Editing a minibinder against a Dinoroseobacter acetyltransferase

A proline set in a helix is the most distinctive residue of this site on a GCN5-related N-acetyltransferase from Dinoroseobacter. Near it lies a helical stretch rich in alanine, with charged side chains around the edges. The binder is a 70-residue minibinder that meets this surface with two helices. All structures and effects described here come from computational assessment of the interface, not from experiment.

Target sequence: MTGPLPELRTARLHLRPLAPGDAAALARIAGHPKVAPNIFVATIPWPEVEAAALIARDTWRGTLGFRLAICLPEGRMIGSIGVSRQPHIFYFLDPDSWGRGYAREAVRAFADAVQTRFDLPVLGAEVFTDNPASGKVLKACGFARTGQSMATSRARLEPAPVFLYERRQPEKALS

Starting binder sequence: SPEAEYRRIKDQYEQLADDIKGVQEWLKSVPPDKTDSEEYKEYEKTFEALLKRFAEVGEELKEAEKRRKQ

Predicted structure:
């Protein structure tokens, strides 16, 4: 992993700021029927103009509340990862890129960078209970399940149960 | 149900209002001497598209409101 936020490089991935030109790919990936119900922000289909608005909203400004593109080395965007002000992480990948360890690679690098950069003792996440694959990714990246709650997705008609996850920094330097 | 449909369209309408506000804030954050960039022009197009969509969903909301009151 190399580079400070908002740009990170891993063995196989480049995490970089989203740009307006990413709106079409972001809309296609997040609005995919296999993806949208597992995240909070997208409808099926998801209008490109709304994806463009999300990109503007979640621009890196040196603080929590931003999103990055997850890209392959040749530049193709395969998903996105971000962090809220709670702070909670959230991510998704194009279904065509599932099953290759990319989510685990991205989450580990991003969580490490975010917790270090912002000195966060705890980083949270929420995963719908009917999406166990995401739970496995989080556990592999040092998150532990801490509870349950209900959450709403724009791709679901009703609130649905989520597992709550936390990732703790083992040690923090005092200043 | 007519009530559920109304709520979905209302939520969409409110989301578009937030989206418009967010893009407008971004555009305002750009220094006046840097508004020639392709990025800025793309977000101006986004802003106009959001305003159009907002008006369209606003009309849909009026129709949904009529249906739920029957």
């Amino acid at each position: 992993m190399t580079g400070p936020l908002p740009e990170l490089r891993t063995a196989r991935l480049h995490l970089r700021p989203l740009a307006p030109g990413d709106a079409a790919a972001l809309a296609r990936i997040a609005g995919h029927p296999k993806v949208a119900p597992n995240i909070f922000v997208a409808t099926i289909p998801w209008p490109e103009v709304e994806a463009a608005a999300l990109i503007a909203r979640d621009t890196w400004r040196g603080t929590l509340g931003f999103r990055l593109a997850i890209c392959l080395p040749e530049g193709r965007m395969i998903g996105s990862i971000g962090v809220s002000r709670q702070p909670h992480i959230f991510y998704f990948l194009d279904p065509d890129s599932w099953g290759r360890g990319y989510a685990r690679e991205a989450v580990r690098a991003f969580a490490d960078a975010v917790q270090t950069r912002f000195d966060l003792p705890v980083l949270g996440a929420e995963v719908f209970t009917d999406n166990p694959a995401s739970g496995k990714v989080l556990k592999a990246c040092g998150f532990a399940r801490t509870g349950q709650s209900m959450a709403t997705s724009r791709a679901r008609l009703e609130p649905a149960p989520v597992f709550l996850y936390e990732r703790r920094q083992p040690e923090k330097a005092l200043s | 149900s007519p009530e559920a449909e109304y709520r979905r369209i209302k939520d969409q309408y409110e989301q578009l209002a937030d989206d418009i506000k967010g893009v407008q804030e971004w555009l305002k954050s750009v220094p006046p001497d840097k508004t020639d960039s392709e990025e800025y022009k793309e977000y101006e197009k986004t802003f106009e598209a959001l305003l159009k969509r907002f008006a369209e969903v606003g009309e849909e909301l009026k129709e949904a409101e009529k249906r739920r009151k029957q």

Each round edits the binder and compares the result with the reference, the best design so far. The starting design is the first reference.

Round 1 tries Arg8Tyr + Glu39Asn + Leu50Phe. Arg8, in the first helix, has no steady target contact. In the second helix, Glu39 rests on the target's Pro20 and Leu50 on its Val49. The combination is predicted to weaken binding greatly and is dropped. The variant has no reliable docked position, so its contacts cannot be read. A shorter side chain at 39 or a bulkier one at 50 could be responsible, but the edits cannot be separated.

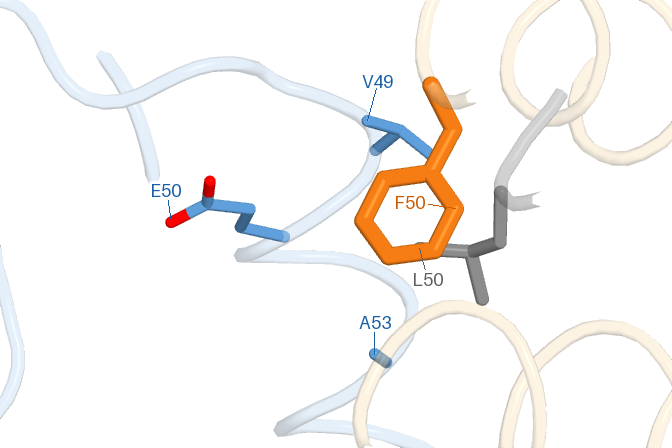
Leu50Phe beside the target's Val49, Glu50 and Ala53, with the old side chain gray, the new one orange and target residues blue. Each close-up shows one of several predicted models, with close polar atoms joined by dashes; the description keeps to bonds found in a majority of the models.

Round 2 makes the single edit Gln15His, at a first-helix position that lies against the target's Arg154. Predicted binding is essentially unchanged, and the reference stays. Histidine leans on the same arginine, which suggests that a flat amide and a small polar ring serve about equally well here.

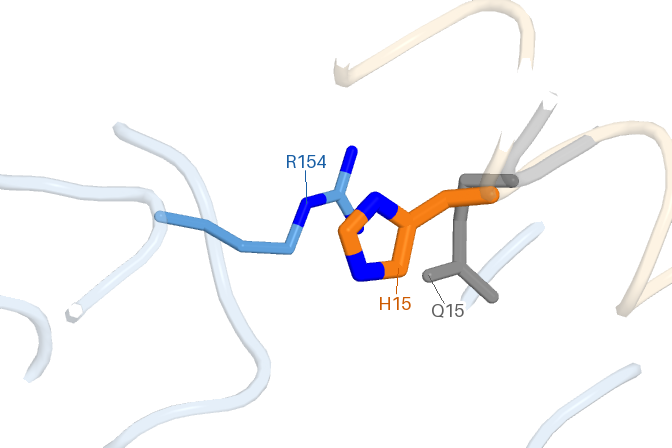
Gln15His with the target's Arg154.

Round 3 combines Gln12Met + Val23Ala + Glu39Gln. Gln12 only grazes the target's Glu50 and Arg154, Val23 sits on its Ala53, and Glu39 on its Pro20. Together the edits are predicted to impair binding severely, with no dependable placement on the target. Trimming valine may leave a gap over the alanine, and glutamine removes the charge at 39, but neither explanation is tested separately.

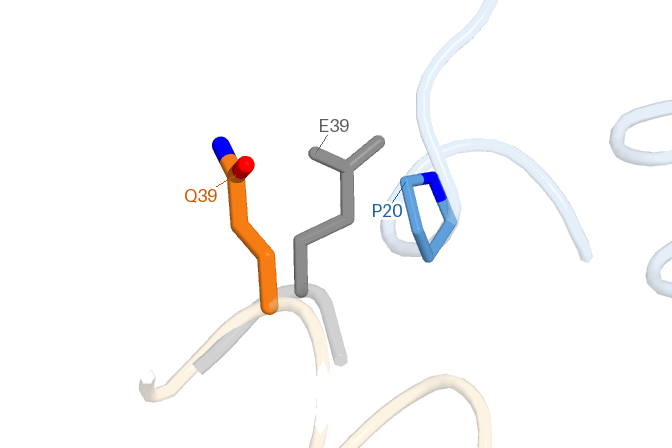
Glu39Gln near the target's Pro20, with the variant laid onto the earlier design's pose.

Round 4 tests Glu39Leu alone, changing the side chain that meets the target's Pro20. This one edit is predicted to weaken binding sharply, and again the binder finds no convincing pose. Leucine might seem a natural partner for a proline ring, so the contact does not explain the loss. Glutamate's charge or its unbranched shape may matter more than simple packing suggests.

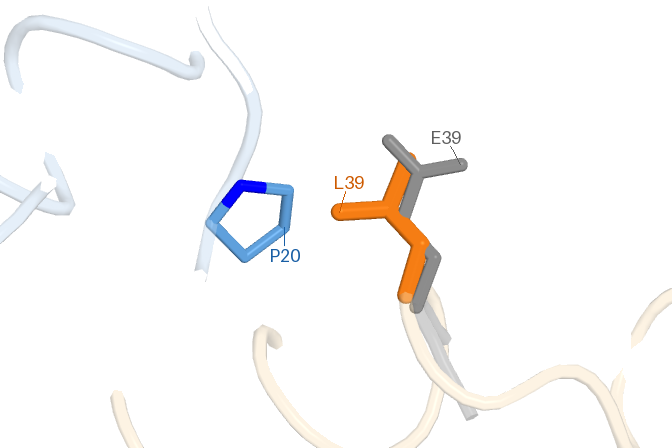
Glu39Leu near the target's Pro20, with the variant laid onto the earlier design's pose.

In round 5 the edits are Glu39Phe + Tyr43His. Both original residues touch the target's Pro20, and Tyr43, a turn further along the second helix, also covers its Ala56. A large loss of binding is predicted, and the complex cannot be modelled with confidence. Losing Glu39 could be enough, so this says little about histidine at 43.

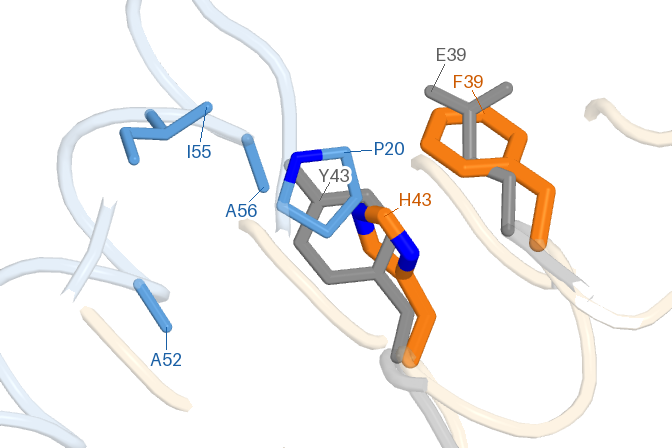
Tyr43His and Glu39Phe near the target's Pro20, Ala52, Ile55 and Ala56, with the variant laid onto the earlier design's pose.

Round 6 moves to the first helix with Ala4Ile + Gln12Thr. Ala4 makes no lasting contact, while Gln12 brushes the target's Glu50 and Arg154. The pair is predicted to improve binding and becomes the reference. Ile4 just reaches the target's Leu157, Thr12 keeps the same faint contacts, and the binder's unedited Arg7 gains a salt bridge to the target's Glu158. The benefit may come from this end of the helix settling against the target's loop, though neither edit can be credited alone.

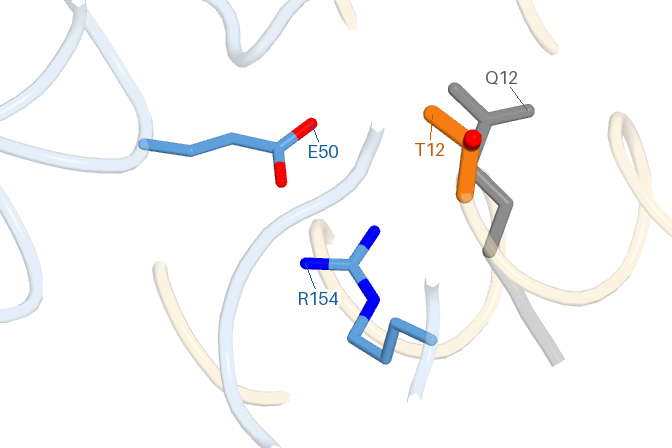
Gln12Thr with the target's Glu50 and Arg154.

Round 7 is Tyr43Phe, which removes only the hydroxyl from the ring lying on the target's Pro20 and Ala56. The edit is predicted to strengthen binding greatly and is carried forward. Phe43 keeps both contacts and adds the target's Ile55. These partners all have nonpolar side chains, and burying a hydroxyl without a hydrogen-bond partner is costly. The plain ring probably fits more snugly while avoiding that cost.

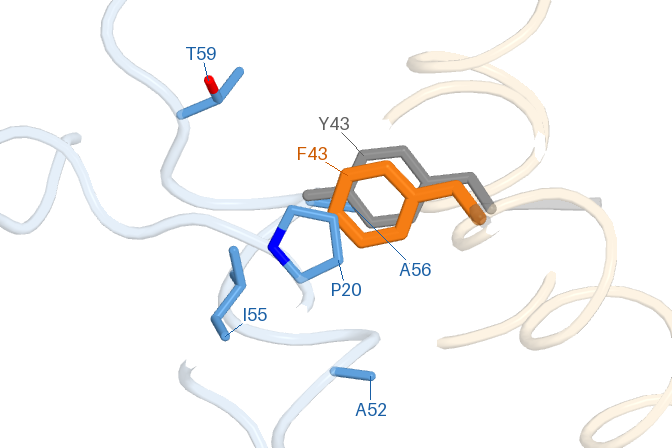
Tyr43Phe among the target's Pro20, Ala52, Ile55, Ala56 and Thr59.

Round 8 pairs Asp19Tyr + Glu39Lys. Asp19, in the first helix, lies on the target's Ala53 and close to the like charge of its Glu50. Glu39 still meets the target's Pro20. The result is predicted to impair binding heavily and is set aside. The binder adopts a different pose: Tyr19 hydrogen-bonds to the backbone of the target's Ala27 and Trp46, and Lys39 to that of its Ser153 and Arg156. These new bonds belong to a poorer arrangement overall, and reversing the charge at 39 may have helped unseat the original one.

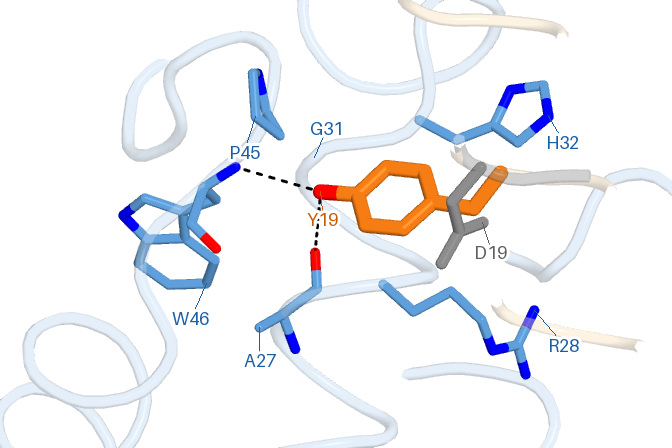
Asp19Tyr near the target's Ala27, Arg28, Gly31, His32, Pro45 and Trp46, with the old binder laid onto the new pose.

Round 9 introduces Leu16Tyr + Trp26Ser + Thr46Leu. In the current reference, Leu16 lightly touches the target's Glu50, Trp26 covers its Ala56 and Thr59, and Thr46 sits on its Ala52. These edits are predicted to weaken binding by a wide margin. Tyr16 contacts the target's Val49 and hydrogen-bonds to its Glu50, and Leu46 reaches both Ala52 and Ala53, but Ser26 holds nothing. The binder's Asp11 also loses a salt bridge to the target's Arg154, and Gln15 leaves that arginine. Removing the broad tryptophan ring is a plausible cause, although the larger residues may also shift the helices.

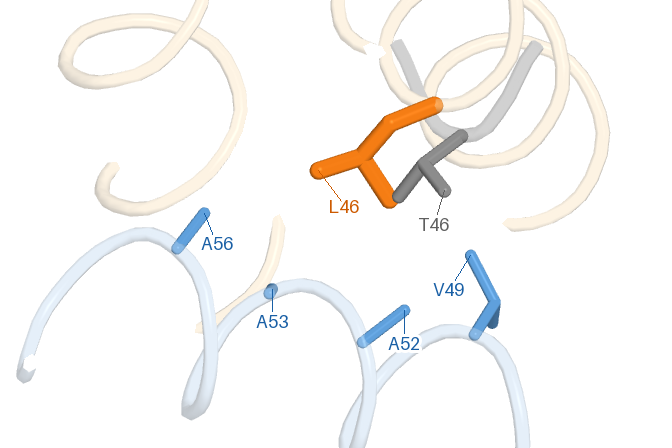
Thr46Leu beside the target's Val49, Ala52, Ala53 and Ala56.

Round 10 tries Val23Thr + Glu39Ile + Phe43Met. Val23 contacts the target's Ala53, Glu39 its Pro20, and Phe43 the patch of Pro20, Ile55 and Ala56. Binding is predicted to be much weaker, and no trustworthy pose emerges. Added polarity at 23 and the lost ring at 43 could both hurt, but another replacement of Glu39 obscures their effects.

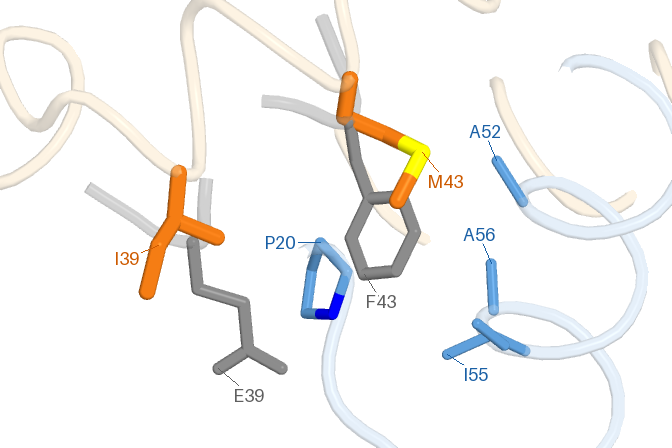
Phe43Met and Glu39Ile near the target's Pro20, Ala52, Ile55 and Ala56.

Round 11 takes Asp19Tyr by itself, replacing the aspartate that rests on the target's Ala53 near its Glu50. The edit is predicted to impair binding, though less severely than the pair in round 8, and is not kept. Tyr19 lies against the target's Glu50, Ala53 and Leu54. The binder's Asp18 gains a salt bridge to the target's Arg57, and its Thr46 and Leu50 now reach the target's Ala53. These contacts do not explain the decline: relieving an apparent repulsion and adding packing do not guarantee a better design.

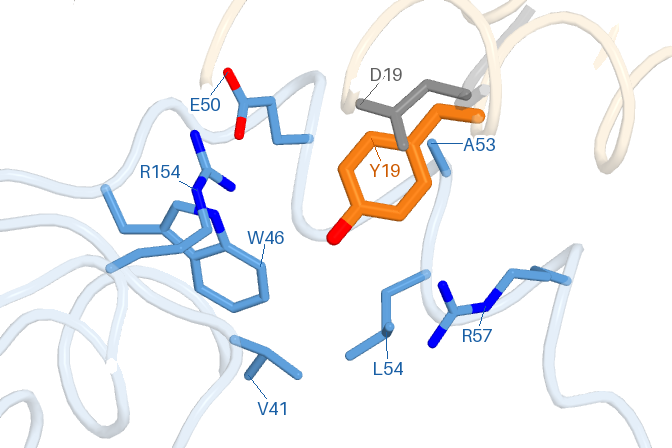
Asp19Tyr with the target's Val41, Trp46, Glu50, Ala53, Leu54, Arg57 and Arg154.

Round 12 combines Gln15His + Gly22Ala + Lys45Ala. Gln15 lies against the target's Arg154, while neither Gly22 in the first helix nor Lys45 in the second has a steady contact. The set is predicted to strengthen binding and becomes the new reference. His15 stays on the arginine, Ala22 now touches the target's Arg57, and Ala45 remains out of contact. Since Gln15His made no difference earlier, Gly22Ala is an appealing explanation: alanine adds a methyl group and favors a helix more than glycine does. Its contribution is not isolated, however.

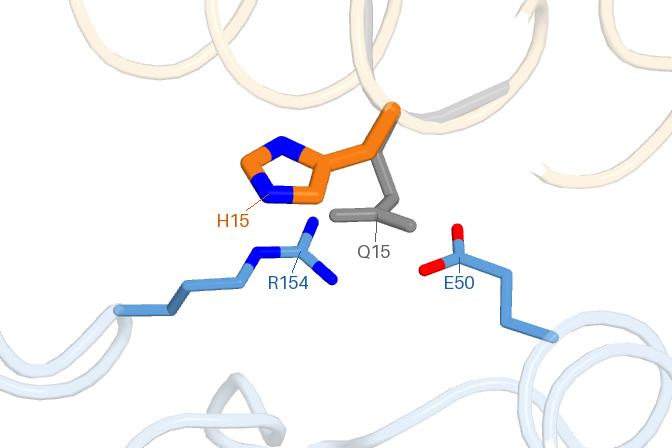
Gln15His with the target's Glu50 and Arg154.

Round 13 tests Thr46Val, where the threonine rests on the target's Ala52. The edit is predicted to leave binding about the same, so threonine stays. Valine has nearly the same shape and keeps the contact, suggesting that the hydroxyl matters little here.

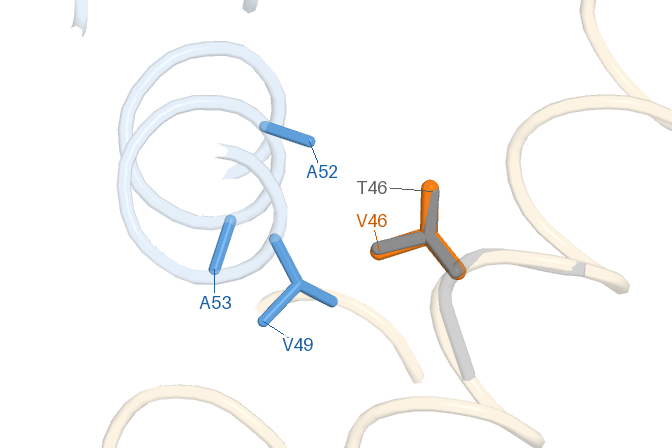
Thr46Val beside the target's Val49, Ala52 and Ala53.

Round 14 makes Leu16Met + Thr46Trp, at positions touching the target's Glu50 and Ala52 respectively. The pair is predicted to impair binding drastically, leaving no credible docked arrangement. Tryptophan is probably too large for a space that threonine and valine fill equally well, though methionine may share the blame.

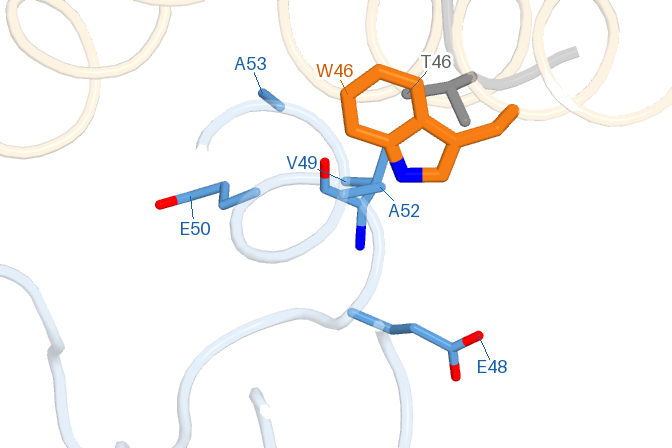
Thr46Trp near the target's Glu48, Val49, Glu50, Ala52 and Ala53, with the variant laid onto the earlier design's pose.

Round 15 joins Asp19Tyr + Thr46Val + Phe54Tyr. Asp19, still by the target's Glu50 and Ala53, now also forms a salt bridge with its Arg57. Thr46 touches the target's Ala52, and Phe54 in the second helix has no stable contact. No clear change in binding is predicted, and the reference holds. Tyr19 again meets the target's Glu50, Ala53 and Leu54, Val46 stays on its Ala52, and Tyr54 remains uninvolved. The binder's Leu50 gains the target's Ala53, while its Arg53 loses both a contact with the target's Pro47 and a salt bridge to its Glu50. Gains and losses may cancel, and the contrast with round 11 suggests that tyrosine's cost at 19 depends on the rest of the binder.

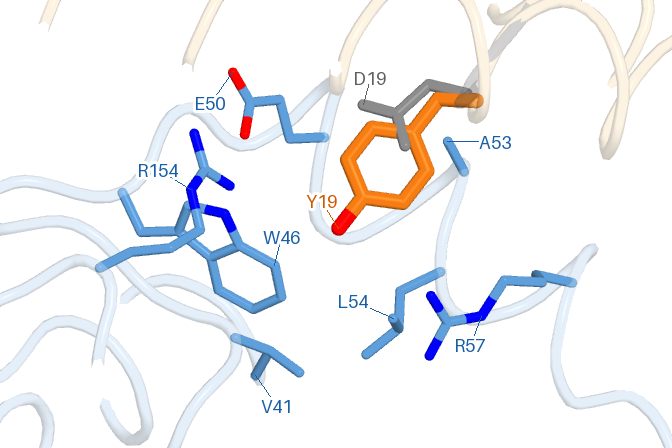
Asp19Tyr among the target's Val41, Trp46, Glu50, Ala53, Leu54, Arg57 and Arg154.

Round 16 applies Ile4Ser + Phe43Val + Thr46Leu. Ile4 skims the target's Leu157, Phe43 covers its Pro20, Ile55 and Ala56, and Thr46 meets its Ala52. The edits are predicted to weaken binding substantially and are discarded. Ser4 and Val43 have no steady contacts, while Leu46 touches the target's Val49 and Ala52 and the binder's Leu50 gains the target's Ala53. Trp26 slips off the target's Thr59, and Glu39 off its Pro20. Valine is likely too short to replace the ring, and leucine at 46 may add to the displacement.

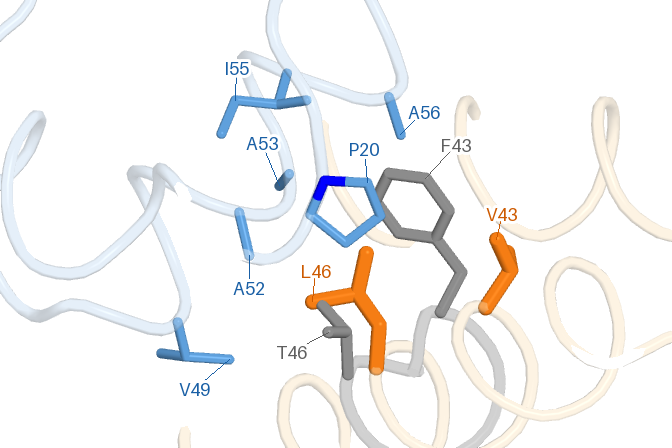
Thr46Leu and Phe43Val near the target's Pro20, Val49, Ala52, Ala53, Ile55 and Ala56.

The best design overall is the reference from round 12, carrying Ala4Ile + Gln12Thr + Gln15His + Gly22Ala + Tyr43Phe + Lys45Ala. It is predicted to bind far more strongly than the starting design, and its interface is modelled with confidence.

Final binder sequence: SPEIEYRRIKDTYEHLADDIKAVQEWLKSVPPDKTDSEEYKEFEATFEALLKRFAEVGEELKEAEKRRKQ

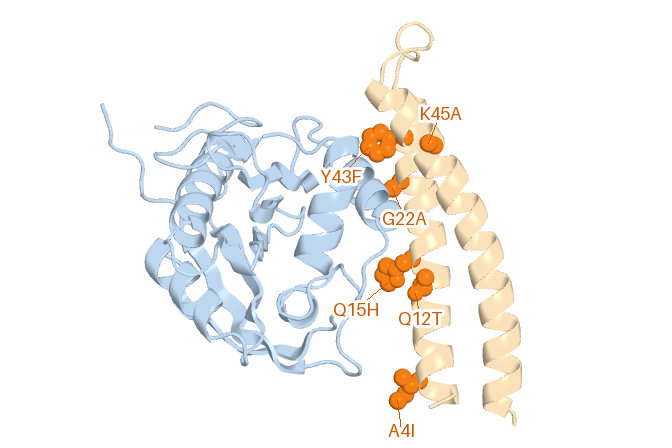
The whole final complex, with the target pale blue, the binder pale orange and side chains that differ from the start shown as orange spheres.

Against this target, the predictions favor a nonpolar aromatic ring at binder position 43, covering the target's Pro20, Ile55 and Ala56. Phenylalanine in place of tyrosine is the clearest single gain. They also favor keeping Glu39 beside that proline, which the binder's Glu42 touches too. Every variant lacking Glu39 fares far worse, although only leucine is tested alone. Trp26 lies over the target's Ala56 and Thr59 and hydrogen-bonds to the threonine; the case for keeping it rests on those contacts and one combined round.

Along the target's alanine-rich helix, the favored design uses modest side chains: Val23 on Ala53, threonine or valine at 46 on Ala52, Leu50 on Val49, Leu16 on Glu50 and Ala22 on Arg57, with the binder residue named first each time. Around the edge, the binder's Arg7, Asp11, Asp19 and Arg53 form modelled salt bridges with the target's Glu158, Arg154, Arg57 and Glu50 respectively, and glutamine or histidine suits position 15. Tyrosine at 19 brings no predicted gain. The changes to avoid are replacing Glu39 and, on the less direct evidence of combined edits, shrinking the rings at 26 and 43 or adding bulk at 46.